User: One phenylalanine on a loop of this target is touched by all three CDRs of the starting nanobody. What surrounds it? The target is an immunity 8 family protein from Actinomycetes.

Target sequence: MRAVLRSAHSSDVDLDTYEPEDPTDDGVWVSLMVGPADGPGEESFDVLVCTPLWLRRVVTEQGPRVGRHHLIVEPLDLGVAVDFLRNQINSVEGPDWPTVGEKIARLGYWEFEDYRPRP

Starting nanobody: QVQLQESGGGLVQPGGSLRLSCSASGSISSISLVGWYRQALGKQRELVANIFRSGYTEYIDSVKGRFTISRDNAKNMVYLQMNSLKPEDTAVYFCNALKFRRGLGYPEYEYWGQGTQVTVSS

In silico complex, binder last:
């Protein structure tokens, strides 16, 4: 089973039109819709696309930060960032979807990251 | 924001079939996990089947090969096809929908239907 990036969007900005005020100092949440290549379904994986200056400012103001689910870019170009993520995601394979999803969760916050089945 | 309503329950003989439907009042396309649970008289409610947003499905062992869960996001419907029914499948069946939020591991939103009775007897 192989993963495919179907689409990307952001709840905060329009990915097609967004122009950062300072493309060297910005951070944007991007939701990646990823599904099995041989089926129609999809699940979400969220990535914070951000710049080194943005990170420096956040760490300076808020203290230590776990860097999980960040994509660090310079400058912030959301089209380039999504293309990079597509290449990473489309190379992911596994025996079933939960295994594929766990691998992609290394890149972004998976909607099932800490899911436990309920009784 | 989402309301769930089950239908399709009833009385059926052993070996028979039923198809349960769950109608949602809002879009289910963004719902992470939709499932069917059942509760027999005097027992705890138990999971029967789940369908993930990806289309991946899980079943408890006692229904594997007999039951099929599906979702139709365009119609906001979830189905449970139940074949080769046994008296042990007698229960109230509930539709459940969960939406997860980034990094929580627990549902941000949880919705339940009111249930539909399935009775398997000769």
């Amino acid at each position: 089973m192989r993963a495919v990036l179907r689409s990307a969007h952001s709840s905060d900005v329009d990915l097609d039109t967004y122009e950062p005020e300072d493309p060297t100092d910005d951070g944007v949440w991007v939701s990646l819709m990823v599904g099995p290549a041989d089926g129609p379904g999809e699940e979400s994986f969220d990535v914070l696309v951000c710049t080194p200056l943005w990170l420096r400012r956040v760490v300076t103001e808020q203290g230590p930060r776990v860097g999980r689910h960040h994509l660090i870019v310079e400058p912030l170009d959301l089209g380039v960032a999504v293309d990079f993520l597509r290449n990473q995601i489309n190379s992911v394979e596994g025996p079933d979807w939960p295994t594929v999803g766990e691998k992609i969760a290394r890149l972004g916050y998976w909607e099932f990251e800490d899911y436990r089945p309920r009784p | 924001q989402v309301q769930l309503q089950e239908s399709g329950g009833g009385l059926v003989q052993p070996g028979g079939s039923l198809r349960l439907s769950c109608s949602a009042s809002g879009s289910i396309s963004s719902i992470s996990l939709v499932g069917w649970y059942r509760q027999a008289l005097g027992k705890q409610r138990e999971l029967v089947a789940n369908i993930f947003r990806s289309g991946y499905t899980e079943y408890i062992d006692s229904v594997k090969g007999r039951f099929t869960i599906s979702r139709d996001n365009a119609k906001n419907m979830v189905y449970l096809q139940m074949n080769s029914l046994k008296p042990e499948d007698t229960a109230v069946y509930f539709c459940n929908a969960l939406k997860f939020r980034r990094g929580l591991g627990y549902p941000e939103y949880e919705y339940w239907g009111q249930g539909t009775q399935v009775t398997v007897s000769s």

Expert: That is the target's F112, numbering sequentially along each chain. It forms an aromatic patch with Y115, and the site also includes W29, W97 and the acidic E43, D46 and E111. All structures and binding effects here are predictions from assessing modelled interfaces, not measurements. Every change is to the binder and is judged against the incumbent, the best design so far.

User: What do R53N and E110D do? R53, in CDR2, packs against the target's E43 and forms a salt bridge with E111, while E110, in CDR3, pairs with the target's R118.

Expert: Predicted affinity decreases, and the variant has no reliable pose. Asparagine lacks the charge and aspartate has less reach, so either salt bridge could suffer.

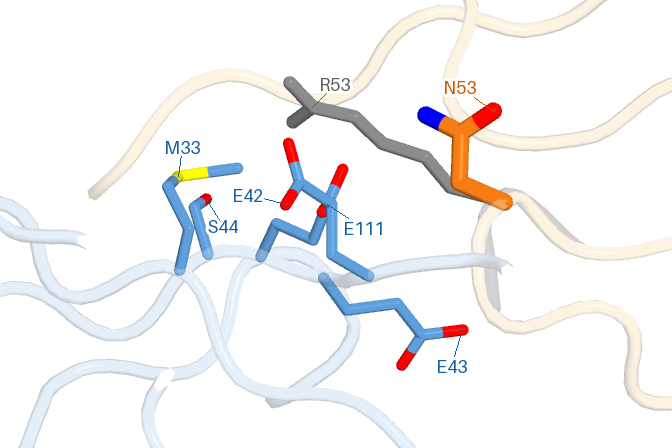
R53N near the target's E43 and E111, with the old side chain gray, the new one orange and target residues blue. Dashes in these pictures mark polar contacts in a single prediction; the discussion ignores those that don't recur across predictions.

User: What about L104H and G105D in CDR3? L104 has no steady contact, and G105 grazes the target's D114 and Y115.

Expert: The modelled interface improves, making this the incumbent. Both new residues only brush the target, but the binder's G103 gains a backbone hydrogen bond to Y109 and its F52 now packs against E43. The benefit may come indirectly, through the loop's shape.

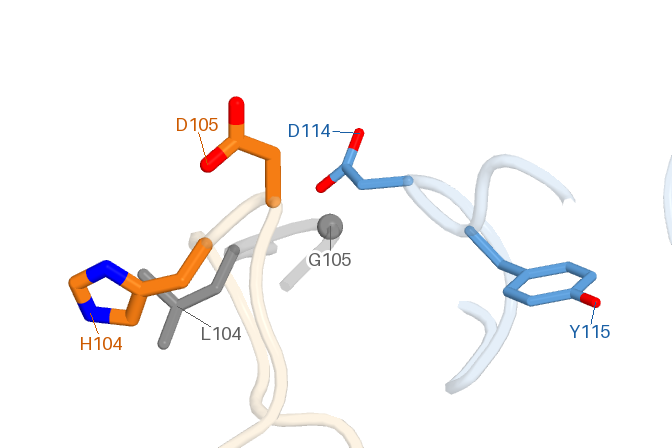
L104H and G105D with the target's D114 and Y115.

User: And S54L with G103M? S54, in CDR2, packs against and hydrogen-bonds to the target's E43 and W97, and G103 makes that backbone bond to Y109.

Expert: The modelled interface deteriorates sharply, leaving no dependable pose. Leucine may be too bulky for the serine's place, though the methionine could also contribute.

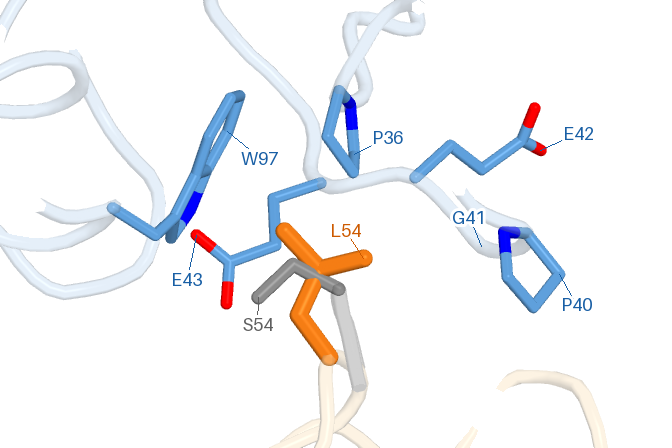
S54L among the target's E42, E43 and W97.

User: Suppose the changes are S54R and E110W, replacing that serine and the partner of the target's R118?

Expert: Predicted affinity decreases greatly, and the binder cannot be placed with confidence. Tryptophan cannot form the salt bridge, and arginine may crowd position 54. Their effects are not separable here.

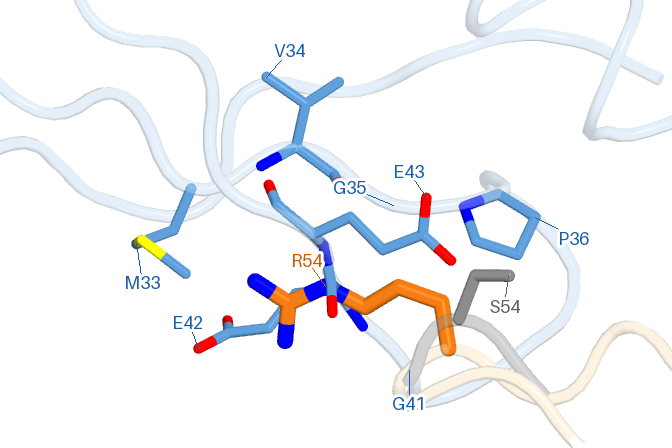
S54R near the target's G41, E42 and E43, with the variant laid onto the earlier design's pose.

User: How do R53D and E110D fare? R53 now lies against the target's E42 and E43 while pairing with E111, and E110 still pairs with R118.

Expert: There is a large decrease in predicted affinity, with no trustworthy pose. Aspartate at 53 would face three glutamates, so repulsion is plausible, although the shorter acid at 110 may share responsibility.

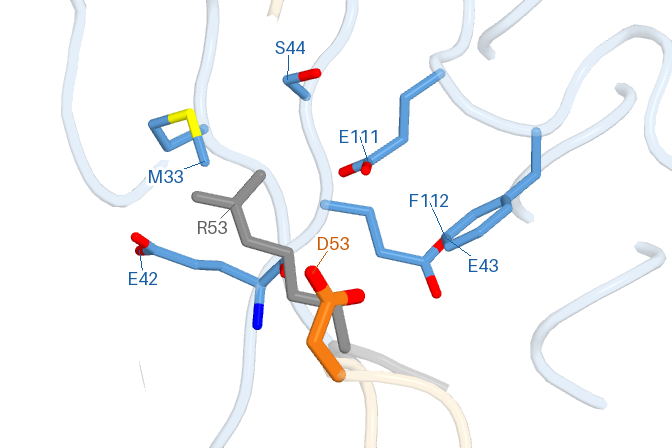
R53D near the target's E42, E43 and E111.

User: What of L33I with D105G? L33, in CDR1, rests on the target's F112 and Y115, and D105 grazes D114.

Expert: The modelled interface deteriorates badly and no clear pose emerges. Isoleucine branches nearer the backbone and may fit the rings poorly, but D105G also undoes part of the earlier CDR3 change.

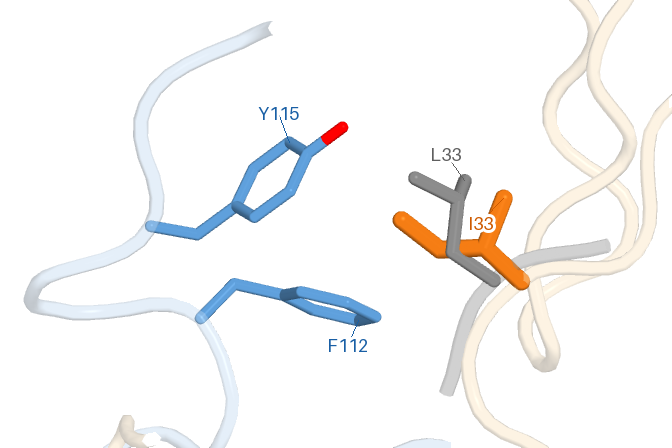
L33I beside the target's F112 and Y115.

User: What does S54R do alone, at the contact with the target's E43 and W97?

Expert: Predicted affinity decreases steeply, again without a reliable pose, so this change is damaging even without E110W. An acidic neighbourhood might seem to suit arginine, but there is probably too little room.

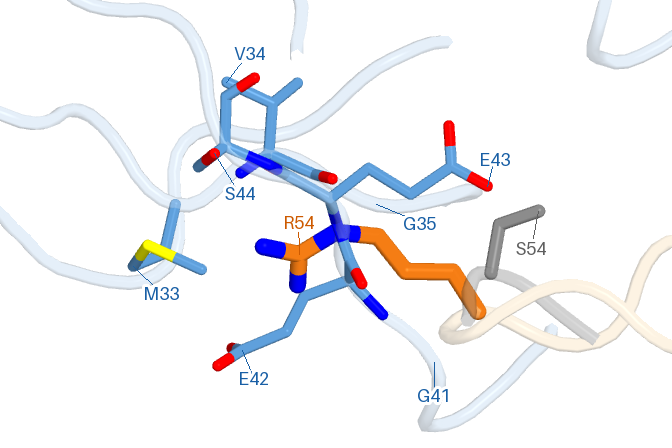
S54R near the target's E42, E43 and S44, with the variant overlaid on the earlier design's pose.

User: And R53Y alone, replacing the arginine that meets the target's E42, E43 and E111?

Expert: The modelled interface deteriorates severely, and the pose becomes uncertain. Tyrosine is large but uncharged, which suggests that this acidic cluster needs the positive charge and that bulk is no substitute.

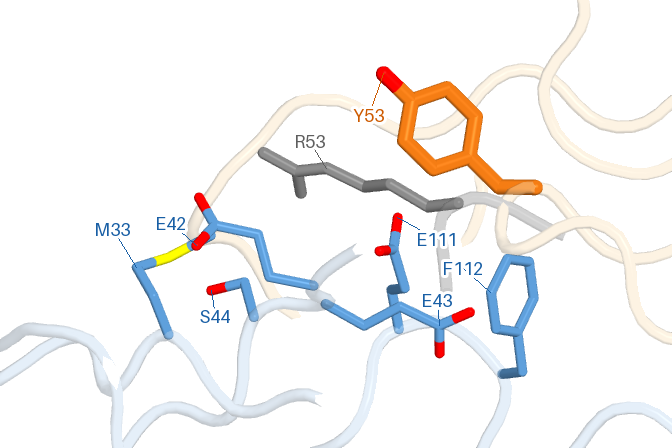
R53Y with the target's E42, E43, E111 and F112.

User: What if R53Y comes with R102K? R102, in CDR3, packs against the target's W29, D46 and Y109 and forms a salt bridge with D46.

Expert: Predicted affinity again decreases greatly, with no credible pose. R53Y does that unaided, so little can be learned about the lysine.

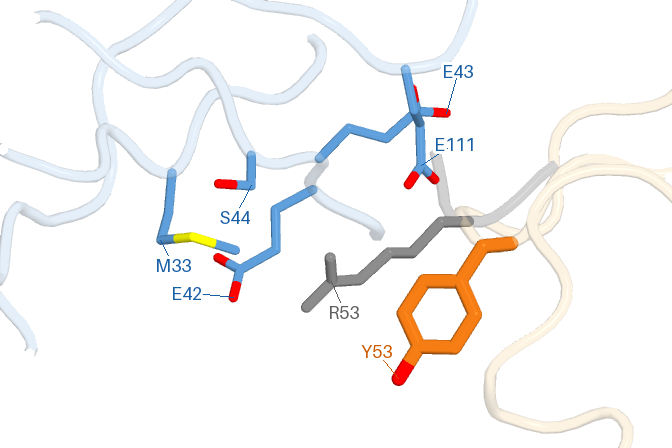
R53Y beside the target's E43, S44 and E111.

User: What happens with F52R in CDR2, where the phenylalanine touches the target's E43 and F112?

Expert: The modelled interface improves, and this variant becomes the incumbent. R52 packs against the target's F112 and Y115. The binder's R102 trades its packing on W29 and D46 for a hydrogen bond to S44, and its H104 reaches W29. Arginine can lie along aromatic rings, and its charge probably suits this acidic surface.

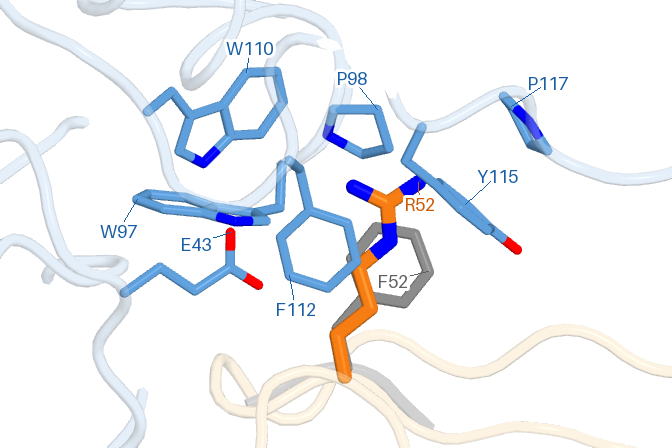
F52R among the target's E43, W97, F112 and Y115.

User: How about Y56K? This CDR2 tyrosine rests on the target's W97 and P98.

Expert: A large decrease in predicted affinity follows, and no pose is convincing. A flexible, charged lysine probably cannot replace a flat ring against tryptophan and proline.

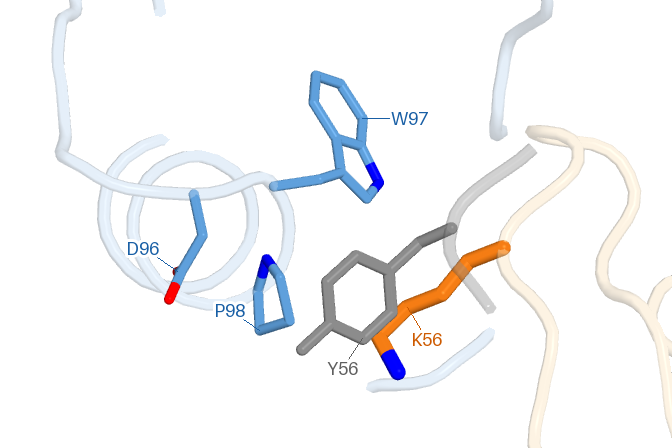
Y56K with the target's D96, W97 and P98.

User: And S32P in CDR1? The serine hydrogen-bonds to the target's E111 and packs against F112.

Expert: The modelled interface deteriorates markedly. Proline touches both residues but cannot donate a hydrogen bond, and the binder's S54 loses its backbone bond to E43. New salt bridges from the binder's R52 and R102 do not compensate. The missing donor and a stiffer backbone are likely causes.

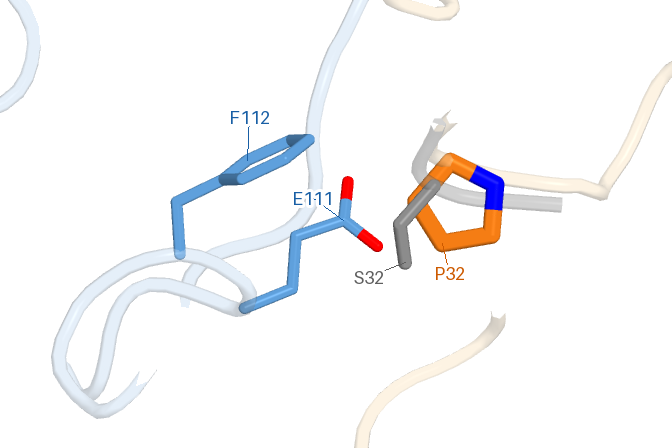
S32P against the target's E111 and F112.

User: What do S54A and L98V do? S54 hydrogen-bonds to the target's E43 and W97, while L98, in CDR3, has no steady contact.

Expert: Predicted affinity increases, and both changes pass into the incumbent. A54 packs against E42, E43 and W97 and keeps the backbone bond to E43, while V98 stays off the target. The binder's R52 adds packing on P98, and its R53 on E43. Small size seems to matter more than the hydroxyl at 54, though valine may help indirectly.

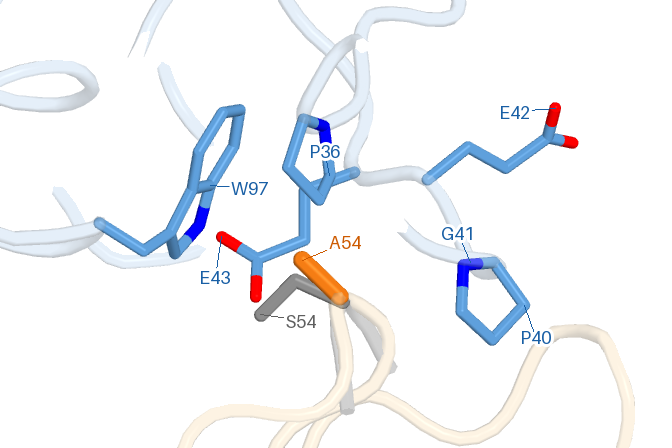
S54A among the target's E42, E43 and W97.

User: What about N50L with F100K? N50, in CDR2, hydrogen-bonds to the target's Y115, and F100, in CDR3, packs against E111, F112 and Y115.

Expert: The modelled interface deteriorates heavily. L50 only skims Y115 and P117, K100 touches the same residues as the phenylalanine, and the binder's R52 leaves Y115 and P98. Losing either the hydrogen bond or the ring against the aromatic patch could explain it.

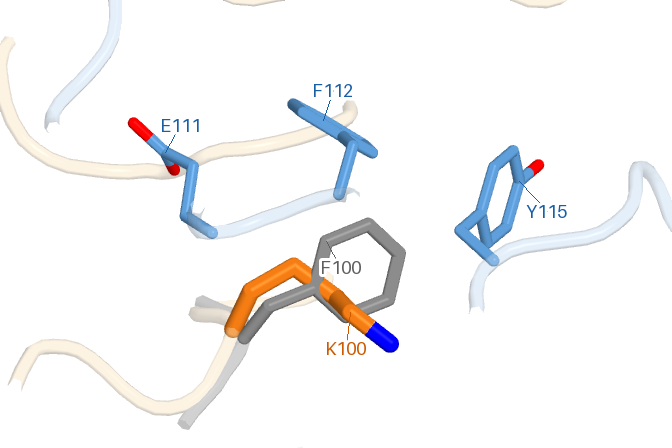
F100K beside the target's E111, F112 and Y115.

User: And R102T with G103M? By now R102 only brushes the target, including S44, D46 and Y109, and G103 makes a backbone hydrogen bond to D46.

Expert: Predicted affinity increases, giving a new incumbent. T102 makes only light contact, while M103 keeps the backbone bond and packs against W29, D46 and Y109. Methionine plausibly covers aromatic surface that glycine cannot, though neither change is isolated. This also points toward leucine as the trouble in the S54L and G103M variant, albeit in a different background.

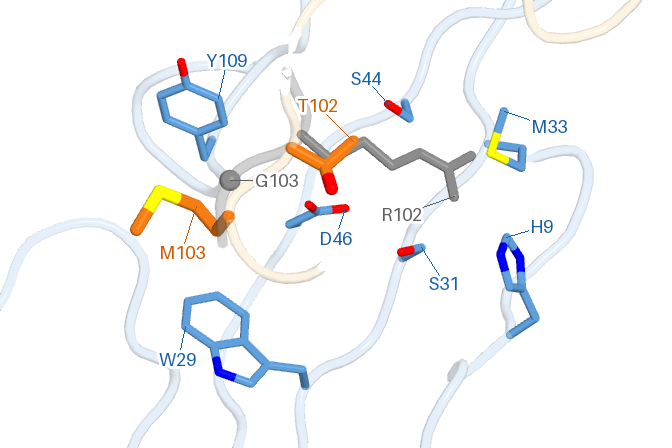
R102T and G103M near the target's W29, S44, D46 and Y109.

User: How do A54L and E110R fare? A54 sits against the target's E42, E43 and W97, and E110 pairs with R118.

Expert: Predicted affinity decreases sharply. L54 keeps those neighbours and reaches G41 but loses the backbone bond to E43, and R110 has no steady contact. The binder's L33 also slips off F112. Bulk at 54 may displace the binder, and arginine at 110 may be repelled by R118.

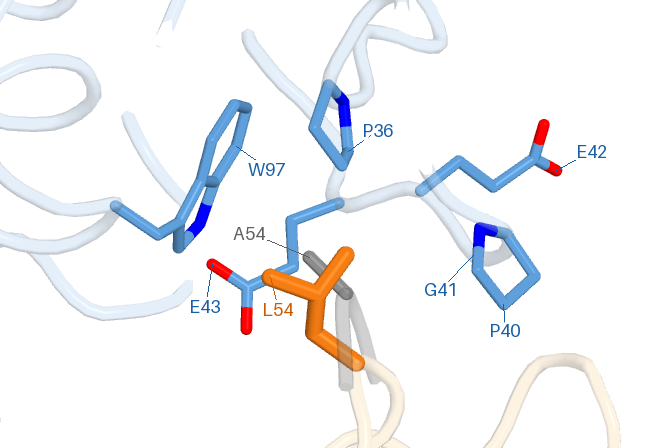
A54L among the target's G41, E42, E43 and W97.

User: What does L33S do, where the leucine packs against the target's F112 and Y115?

Expert: The modelled interface deteriorates greatly. Serine only grazes F112 and no longer reaches Y115, so it is probably too small and polar to cover these rings.

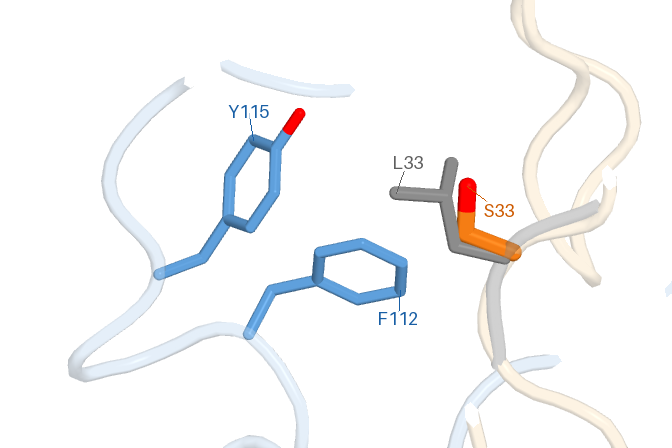
L33S with the target's F112 and Y115.

User: And R101P with D105G in CDR3? R101 packs against the target's Y109, and D105 now has no steady contact.

Expert: Predicted affinity is about unchanged, so the incumbent stays. P101 just brushes Y109, and G105 stays clear of the target. Neither original side chain seems essential here, unless the effects cancel. That casts some suspicion on L33I in its earlier pairing with D105G.

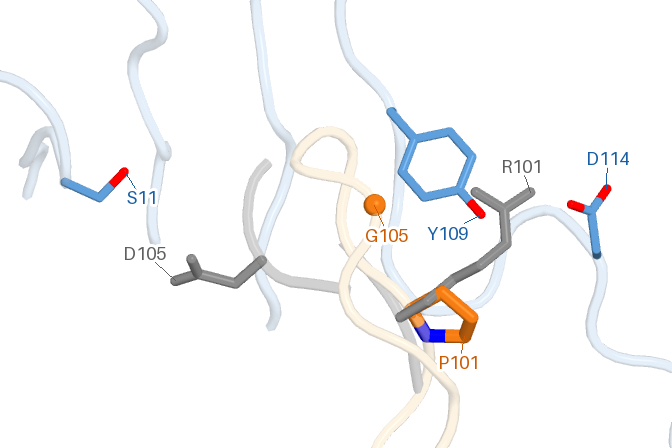
R101P and D105G near the target's S11, Y109 and D114.

User: Which design is best overall?

Expert: The one carrying F52R, S54A, L98V, R102T, G103M, L104H and G105D. Its modelled interface is confidently placed and improves greatly on the start.

Final nanobody: QVQLQESGGGLVQPGGSLRLSCSASGSISSISLVGWYRQALGKQRELVANIRRAGYTEYIDSVKGRFTISRDNAKNMVYLQMNSLKPEDTAVYFCNAVKFRTMHDYPEYEYWGQGTQVTVSS

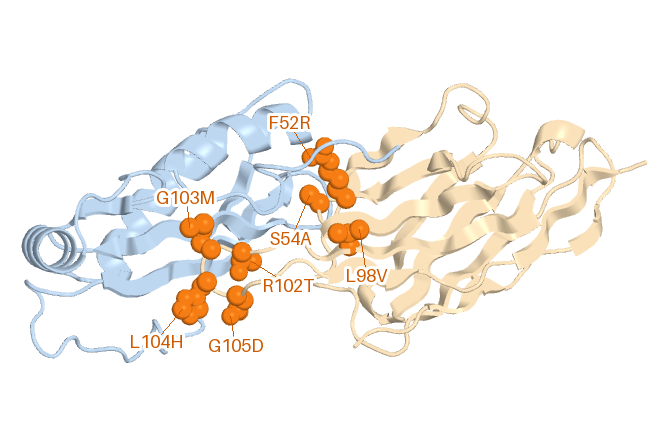
The whole final complex, with the target pale blue, the binder pale orange and side chains that differ from the start as orange spheres.

User: So what does this target want from a binder?

Expert: The predictions favor covering the target's F112 and Y115 with leucine at binder position 33, arginine at 52 and probably phenylalanine at 100. Beside them, the target's E111 suits a hydrogen-bond donor, S32, and a positive charge, R53. Position 54 does best small, bonded through its backbone to E43, and position 56 suits an aromatic ring against W97 and P98.

In CDR3, the favored design sets M103 against the target's W29, D46 and Y109, with H104 touching W29 and hydrogen-bonding to S11. The binder's E108 and E110 both pair with the target's R118. An acid at 110 looks worth keeping, though it is never changed alone.

The predictions argue against proline at 32, a small polar residue at 33, loss of the positive charge at 53, bulky side chains at 54 and lysine at 56.